Mutations in a minibinder modelled against Elongin-B

The starting design was a 64-residue minibinder that laid a strand alongside a strand of Elongin-B and rested a helix on the neighbouring surface. Every structure here was computed, and every outcome was inferred from those models without measurement.

Target: MDVFLMIRRKKLTIFTDAKDTTTVLELKKMIEGILKVPPASQMLFNKDSQLMEDETTLAEYGLTSATAKAQCPAPIGLALRKDNGEFEALDLTPYSSPPDLPDVMKSQETNGQEQMDQH

Starting design: DDDDDDDDLRGIPYAEVEEVDGEYYAKLYISRGFSEKRLRNILIMFRTFLRINKLEKAKIIIIQ

In silico complex, binder last:
Amino acid sequence: MDVFLMIRRKKLTIFTDAKDTTTVLELKKMIEGILKVPPASQMLFNKDSQLMEDETTLAEYGLTSATAKAQCPAPIGLALRKDNGEFEALDLTPYSSPPDLPDVMKSQETNGQEQMDQH
Amino acid sequence: DDDDDDDDLRGIPYAEVEEVDGEYYAKLYISRGFSEKRLRNILIMFRTFLRINKLEKAKIIIIQ
Repeated sequence: MDVFLMIRRKKLTIFTDAKDTTTVLELKKMIEGILKVPPASQMLFNKDSQLMEDETTLAEYGLTSATAKAQCPAPIGLALRKDNGEFEALDLTPYSSPPDLPDVMKSQETNGQEQMDQH
Repeated sequence: DDDDDDDDLRGIPYAEVEEVDGEYYAKLYISRGFSEKRLRNILIMFRTFLRINKLEKAKIIIIQ
């Protein structure tokens, strides 16, 4: 059954799907094809910040088609090995709302915030 | 013609968020050629991404 994932590393979020029978190692191999980082240099974390083990399936972490749908994909954190051989910290700092201090000027829509360029 | 390494994520949809001058931009990178169903699922996931991260007011940029 299909499960939908948001795999986040720092400011990057990958949107993908997998099977609930997919192992964590298989997911790391998919990420290797994207980021060119071998699985041994990857750590994946579930929504509870638990390290996901290579031999364990997504279903064993509770990721099923009933819980990980496209409209509510499962978040997965990704940390990569640094040049010094140690893993980076898992940085999932929320993007969070922008500062909205007394920035009345930011709420003044006199002009300028038009549509994006599209072709 | 895809021998550039800086295109590593081109085939897989992903998002980045930027702040420029106090404005948040949510950039969705998607390749062309997805089926209608797959594209719909990608956009649904992106909308959830925006909601979970409190980026509903961000400017949306689609990059193909």

Binder Pro13 and Ala15 made backbone hydrogen bonds with target Phe15 and Thr13. From the binder's helix, Met45, Phe46 and Phe49 gathered around target Phe15. At the edges, binder Leu9 and Ile12 met target Ile34, while binder Val17, Asn53 and Leu55 met target Tyr95. All mutations below were made in the binder.

Trial 1 introduced Glu16Leu, Tyr24Ser, Met45Leu and Arg51Phe, and ranked far lower than the starting design. No reliable complex was predicted. Met45 had reached target Phe4, Phe15, Ala70 and Pro73, a space that branched leucine may fit poorly, although Tyr24Ser also removed a ring from beside target Pro98.

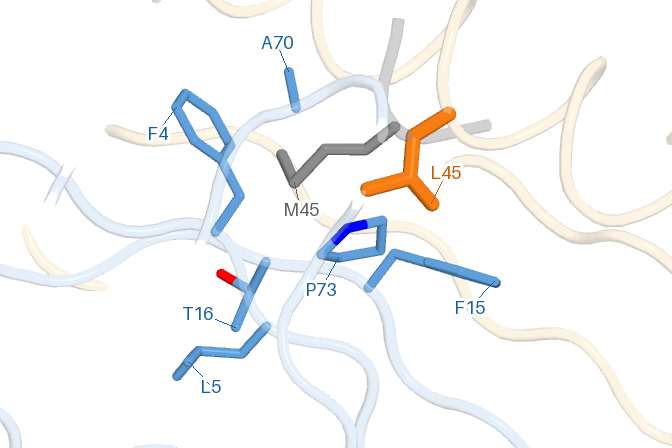
Met45Leu near target Phe4, Phe15, Ala70 and Pro73, with the old side chain gray, the new one orange and target residues blue. Dashes in these pictures mark polar contacts in a single prediction; the text follows the consensus of the predictions, so the two can differ.

With Asp8Asn, Tyr14Glu, Glu19Lys and Phe49Met in trial 2, the modelled interaction became much weaker. Met49 kept target Met6, Thr13 and Phe15 but missed Tyr95. Glu14 gave up target Leu12 while gaining a hydrogen bond to the target's backbone, and the binder's early loop lost target Lys36 and part of its hold on Ile34. Reduced nonpolar contact probably outweighed the new bond.

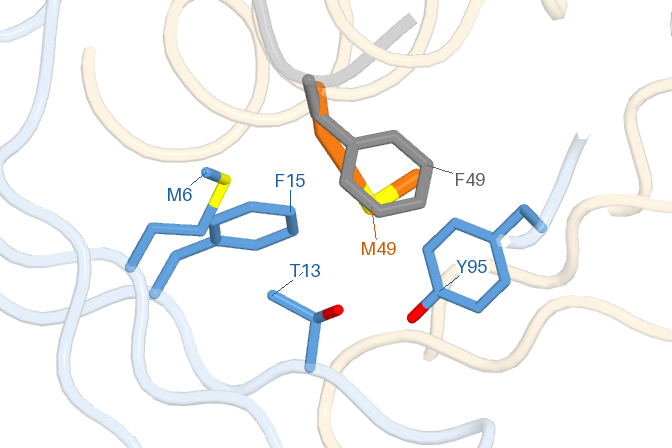
Phe49Met with target Met6, Thr13, Phe15 and Tyr95.

Trial 3 combined Asp1Gly, Arg10Tyr, Tyr24Asp and Ile44Arg, and ranked higher, becoming the best design so far. Position 24, on the second strand, traded contact with target Pro98 for a hydrogen bond to the backbone of target Ser96. Arg44 kept target Ala70 but lost Gln71, and binder Met45 gained a backbone hydrogen bond with that alanine. These bonds may explain the gain, since positions 1 and 10 made no lasting contact.

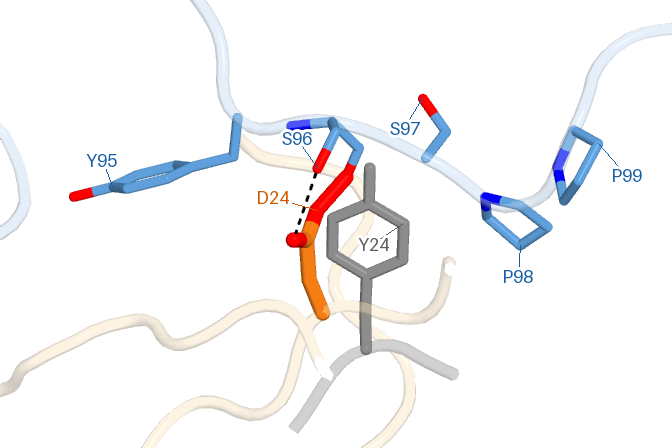
Tyr24Asp beside target Tyr95 to Pro99.

Asp24His, Arg44Ser, Phe46Ile and Ile52Arg, in trial 4, were predicted to weaken binding greatly. His24 still bonded to target Ser96, but the smaller Ser44 and Ile46 only grazed target Ala70 and Phe15, respectively. The binder shifted, and its Pro13 lost target Phe15. Thinner support from the helix may have let the strand slip.

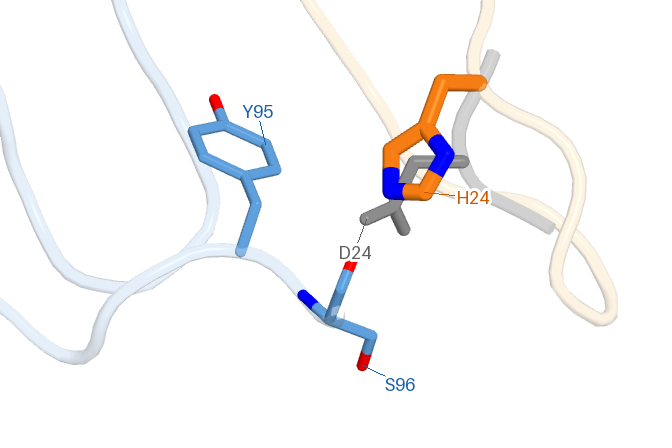
Asp24His near target Tyr95 and Ser96, with the old binder laid onto the new pose.

Trial 5 made Tyr14Glu, Glu16Ala, Val17Ile and Arg38Ala, and ranked far lower. The binder adopted another pose, in which all three mutated strand positions lacked stable contacts. Tyr14 had covered target Leu12 and Ile14, a nonpolar patch ill suited to glutamate. Val17's backbone bond to target Lys11 and Arg38's salt bridge with target Asp17 also disappeared.

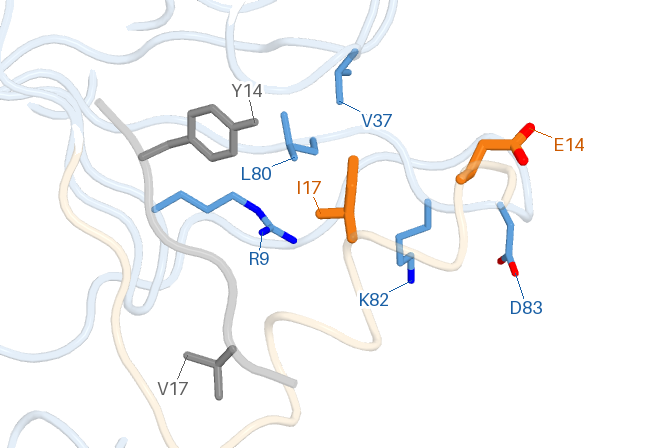
Val17Ile and Tyr14Glu with target Arg9, Val37, Leu80, Lys82 and Asp83, the old binder laid onto the new pose.

In trial 6, Asp2Lys, Ile12Leu and Lys27Phe strengthened the modelled interaction, and all were carried forward. Only position 12, in the loop before the first strand, touched the target steadily. Isoleucine had met target Met30 and Ile34, whereas leucine met Ile14, Thr16 and Ile34. Branching farther from the backbone may have suited this patch, though the mutation was not tested alone.

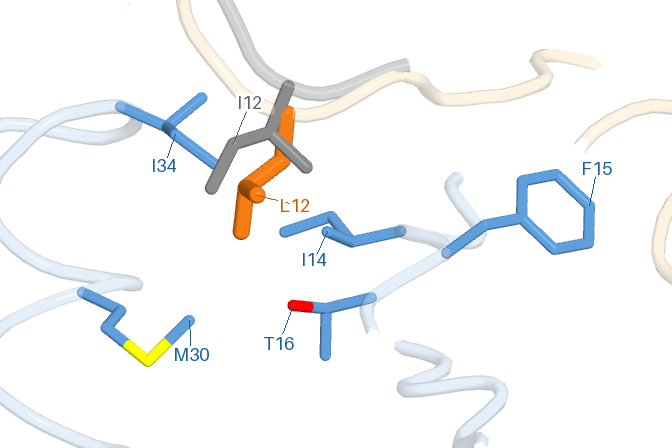
Ile12Leu among target Ile14, Thr16, Met30 and Ile34.

The variant in trial 7, carrying Asp24Glu, Met45Arg and Phe49Arg, was predicted to bind far more weakly. It had no dependable pose. Met45 and Phe49 had covered target Phe4, Met6 and Phe15, and burying two positive charges against these nonpolar residues would probably be costly.

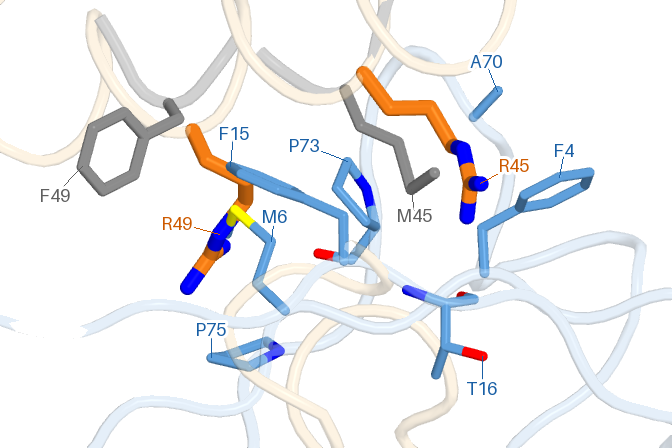
Met45Arg and Phe49Arg laid onto the earlier pose, near target Phe4, Met6, Phe15 and Pro73.

Trial 8 brought Arg44Lys, Phe46Leu, Phe49Ile and Leu55Gln, and ranked much lower. The binder could not be placed with confidence. Two rings that had lain against target Phe15 became smaller aliphatic groups, and a leucine beside target Tyr95 became polar. Nonpolar character at 46 and 49 may be insufficient without the right size and shape.

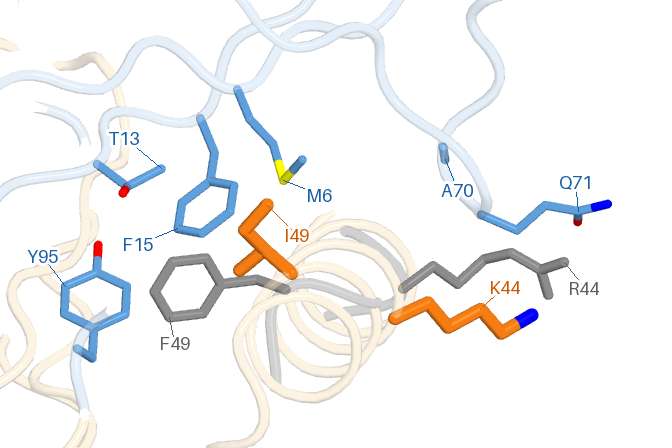
Phe49Ile and Arg44Lys laid onto the earlier pose, near target Phe15, Ala70, Gln71 and Tyr95.

Leu12Phe, Tyr14Met, Ala15Ser and Phe49Val made the modelled interaction far weaker in trial 9. No convincing arrangement emerged. Valine was probably too short to span target Met6, Thr13, Phe15 and Tyr95 as Phe49 had, and Ser15 brought a hydroxyl to a position facing the target's Phe15 ring.

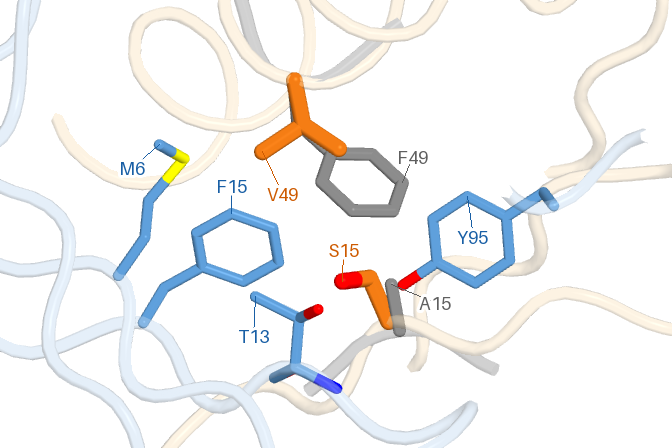
Phe49Val and Ala15Ser laid onto the earlier pose, near target Met6, Thr13, Phe15 and Tyr95.

Trial 10 comprised Leu12Ile, Glu19Asp, Arg44Leu and Thr48Gln; it ranked about level with the best design so far and was not kept. Ile12 retained only target Ile34, while Leu44 added target Gln71. Gln48 lost threonine's hydrogen bond to the backbone of that glutamine but reached target Cys72. These positions seemed tolerant, although gains and losses may have cancelled.

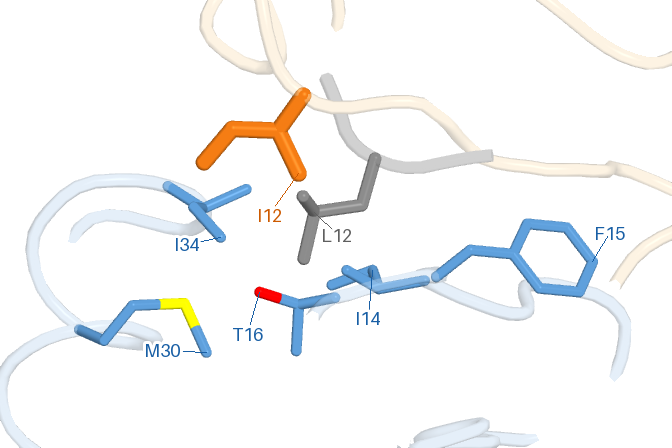
Leu12Ile with target Ile14, Thr16, Met30 and Ile34.

For Leu12Met, Pro13Leu, Arg44Glu and Phe49Tyr, in trial 11, predicted binding was much weaker. Met12 let go of target Ile14, Thr16 and Ile34, while the other three positions kept their partners. The loosened loop may have been responsible, or Tyr49's hydroxyl may have been unwelcome in largely nonpolar surroundings.

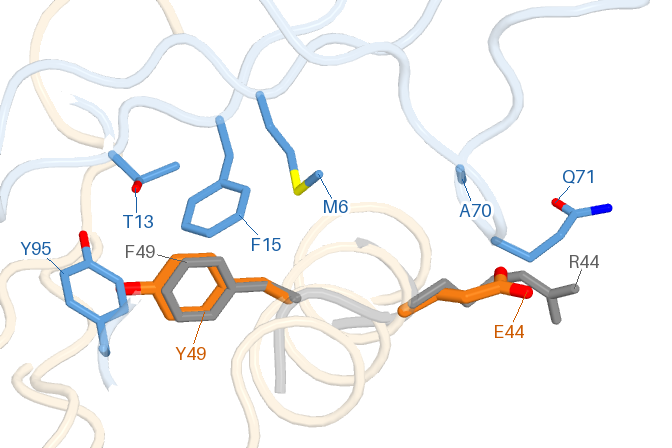
Phe49Tyr and Arg44Glu near target Met6, Phe15, Ala70, Gln71 and Tyr95.

Trial 12 tested Ala15Ile, Asn41Ala, Arg44Lys and Leu55Phe, and ranked far lower. The clear loss was on the helix, where Ala41 scarcely reached target Phe4 and Ala70, both contacted by asparagine. Ile15 kept its backbone bond to target Thr13 but may have crowded target Phe15. The contacts alone did not explain so large a drop.

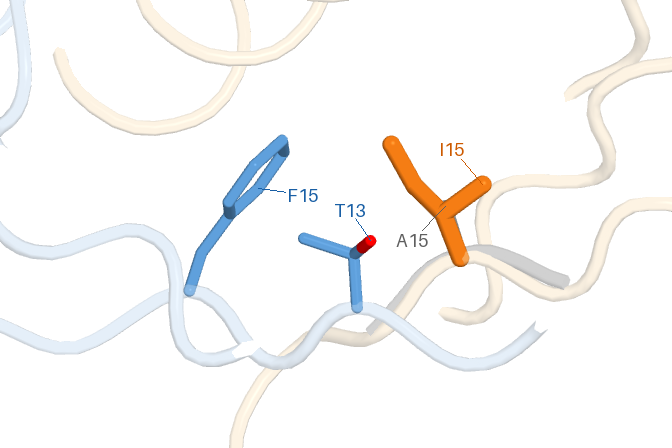
Ala15Ile beside target Thr13 and Phe15, with the old binder laid onto the new pose.

The modelled interaction weakened sharply in trial 13, with Leu12Ile, Arg38Asn, Met45Tyr and Phe46Tyr. The prediction settled on no reliable pose. Ile12 had been tolerated earlier and Arg38 no longer had a steady partner, so the tyrosines were likelier causes, adding bulk at 45 and two hydroxyls near target Phe15.

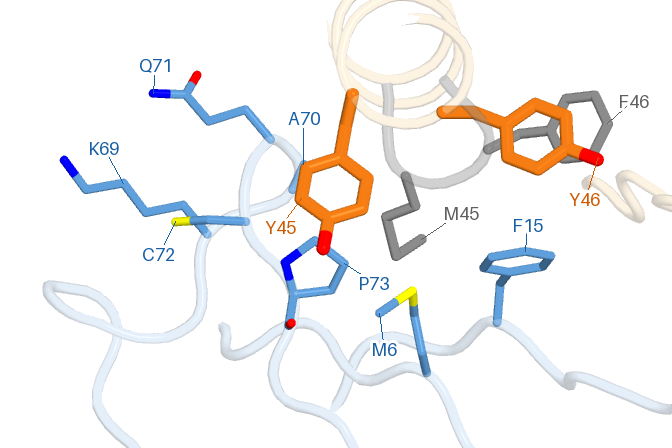
Met45Tyr and Phe46Tyr laid onto the earlier pose, near target Met6, Phe15, Ala70 and Pro73.

Trial 14 combined Asn41Phe, Met45Phe and Phe49Leu, and ranked much lower. Its placement on the target was uncertain. Rigid rings at 41 and 45 may have crowded target Phe4 and Ala70, while leucine offered less surface than Phe49 had laid between target Met6 and Tyr95.

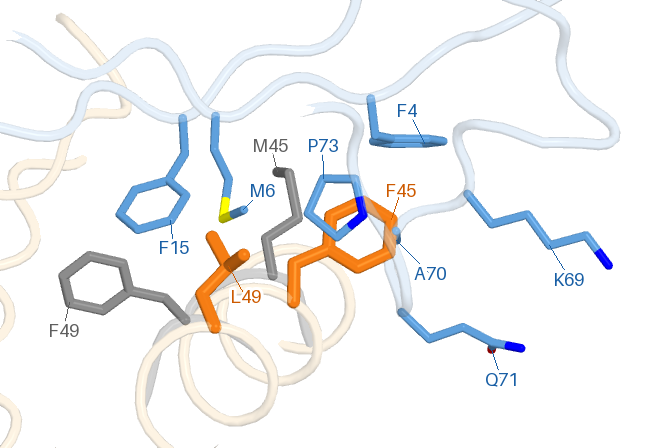
Met45Phe and Phe49Leu laid onto the earlier pose, near target Phe4, Met6, Phe15 and Ala70.

Trial 15, with Val20Ile, Ile42Ala, Ala58Asn and Lys59Ala, was predicted to bind more tightly and became the best design so far. None of these positions held the target steadily before or after, so contacts did not explain the gain. An effect on the binder's own fold was possible.

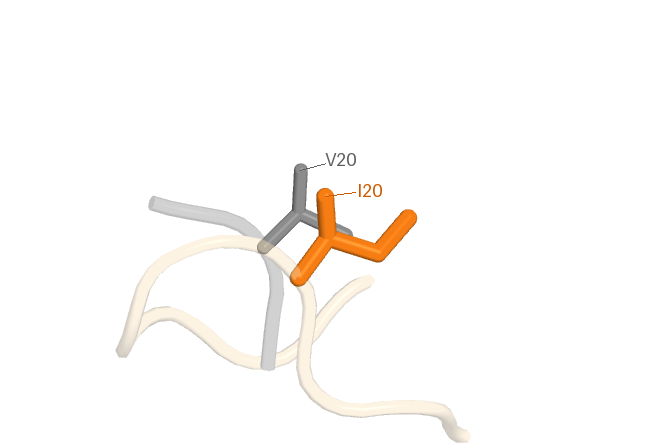
Val20Ile, with the old binder laid onto the new pose and no target residue near enough to draw.

Glu16Asp, Arg44Lys and Phe46Lys ranked far lower in trial 16. Contacts at 16 and 44 were unchanged, but Lys46 only brushed target Phe15, which binder Leu28 also lost. A new salt bridge between binder Asp24 and target Lys11 apparently could not compensate for uncovering that ring.

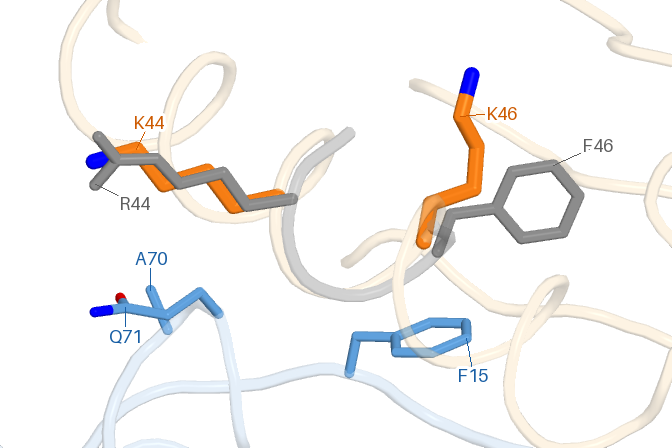
Arg44Lys and Phe46Lys near target Phe15, Ala70 and Gln71.

Trial 17 introduced Asp24Ser, Phe49Lys, Lys54Glu and Leu55Phe, and predicted binding weakened greatly. The binder moved to a different pose, with Ser24 and Lys49 lacking stable contacts and Glu54 and Phe55 just grazing target Arg9 and Lys11. Putting a charge in place of the central Phe49 ring was a plausible cause.

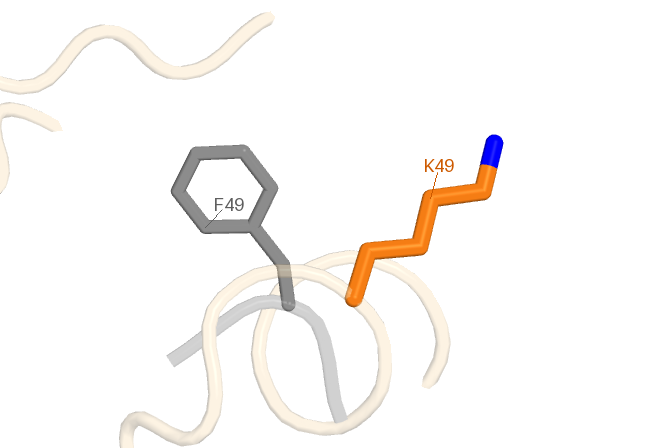
Phe49Lys, with the old binder laid onto the new pose and no target residue near enough to draw.

The best design overall came from trial 15 and included the mutations of trials 3 and 6. It ranked far higher than the starting design, with a confidently predicted interface.

Final design: GKDDDDDDLYGLPYAEVEEIDGEDYAFLYISRGFSEKRLRNALRMFRTFLRINKLEKNAIIIIQ

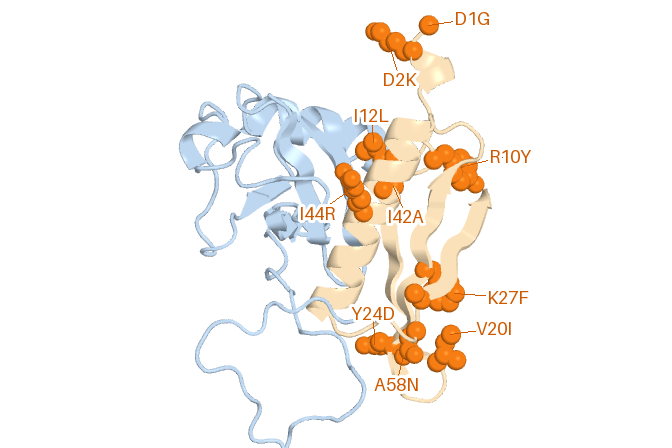
The final complex, with the target pale blue, the binder pale orange and side chains that differ from the start as orange spheres.

For this target, the predictions favored a paired strand and a close-fitting nonpolar cover over target Phe15. The pairing ran from binder Pro13, Ala15 and Val17 to the backbones of target Phe15, Thr13 and Lys11. The cover came from flexible methionine at binder 45 and phenylalanine at 46 and 49. Every variant that replaced one of these three ranked far lower, though always with other mutations present.

Around this centre, the models favored a small binder residue at 15, asparagine at 41, tyrosine at 14 over target Leu12 and Ile14, leucine or possibly isoleucine at 12 against target Ile34, and aspartate at 24 near the backbone of target Ser96. Binder positions 44 and 48 appeared more permissive. The changes to avoid were charges or hydroxyls against target Phe15, smaller side chains at binder 46 and 49, and rings or branching at 45.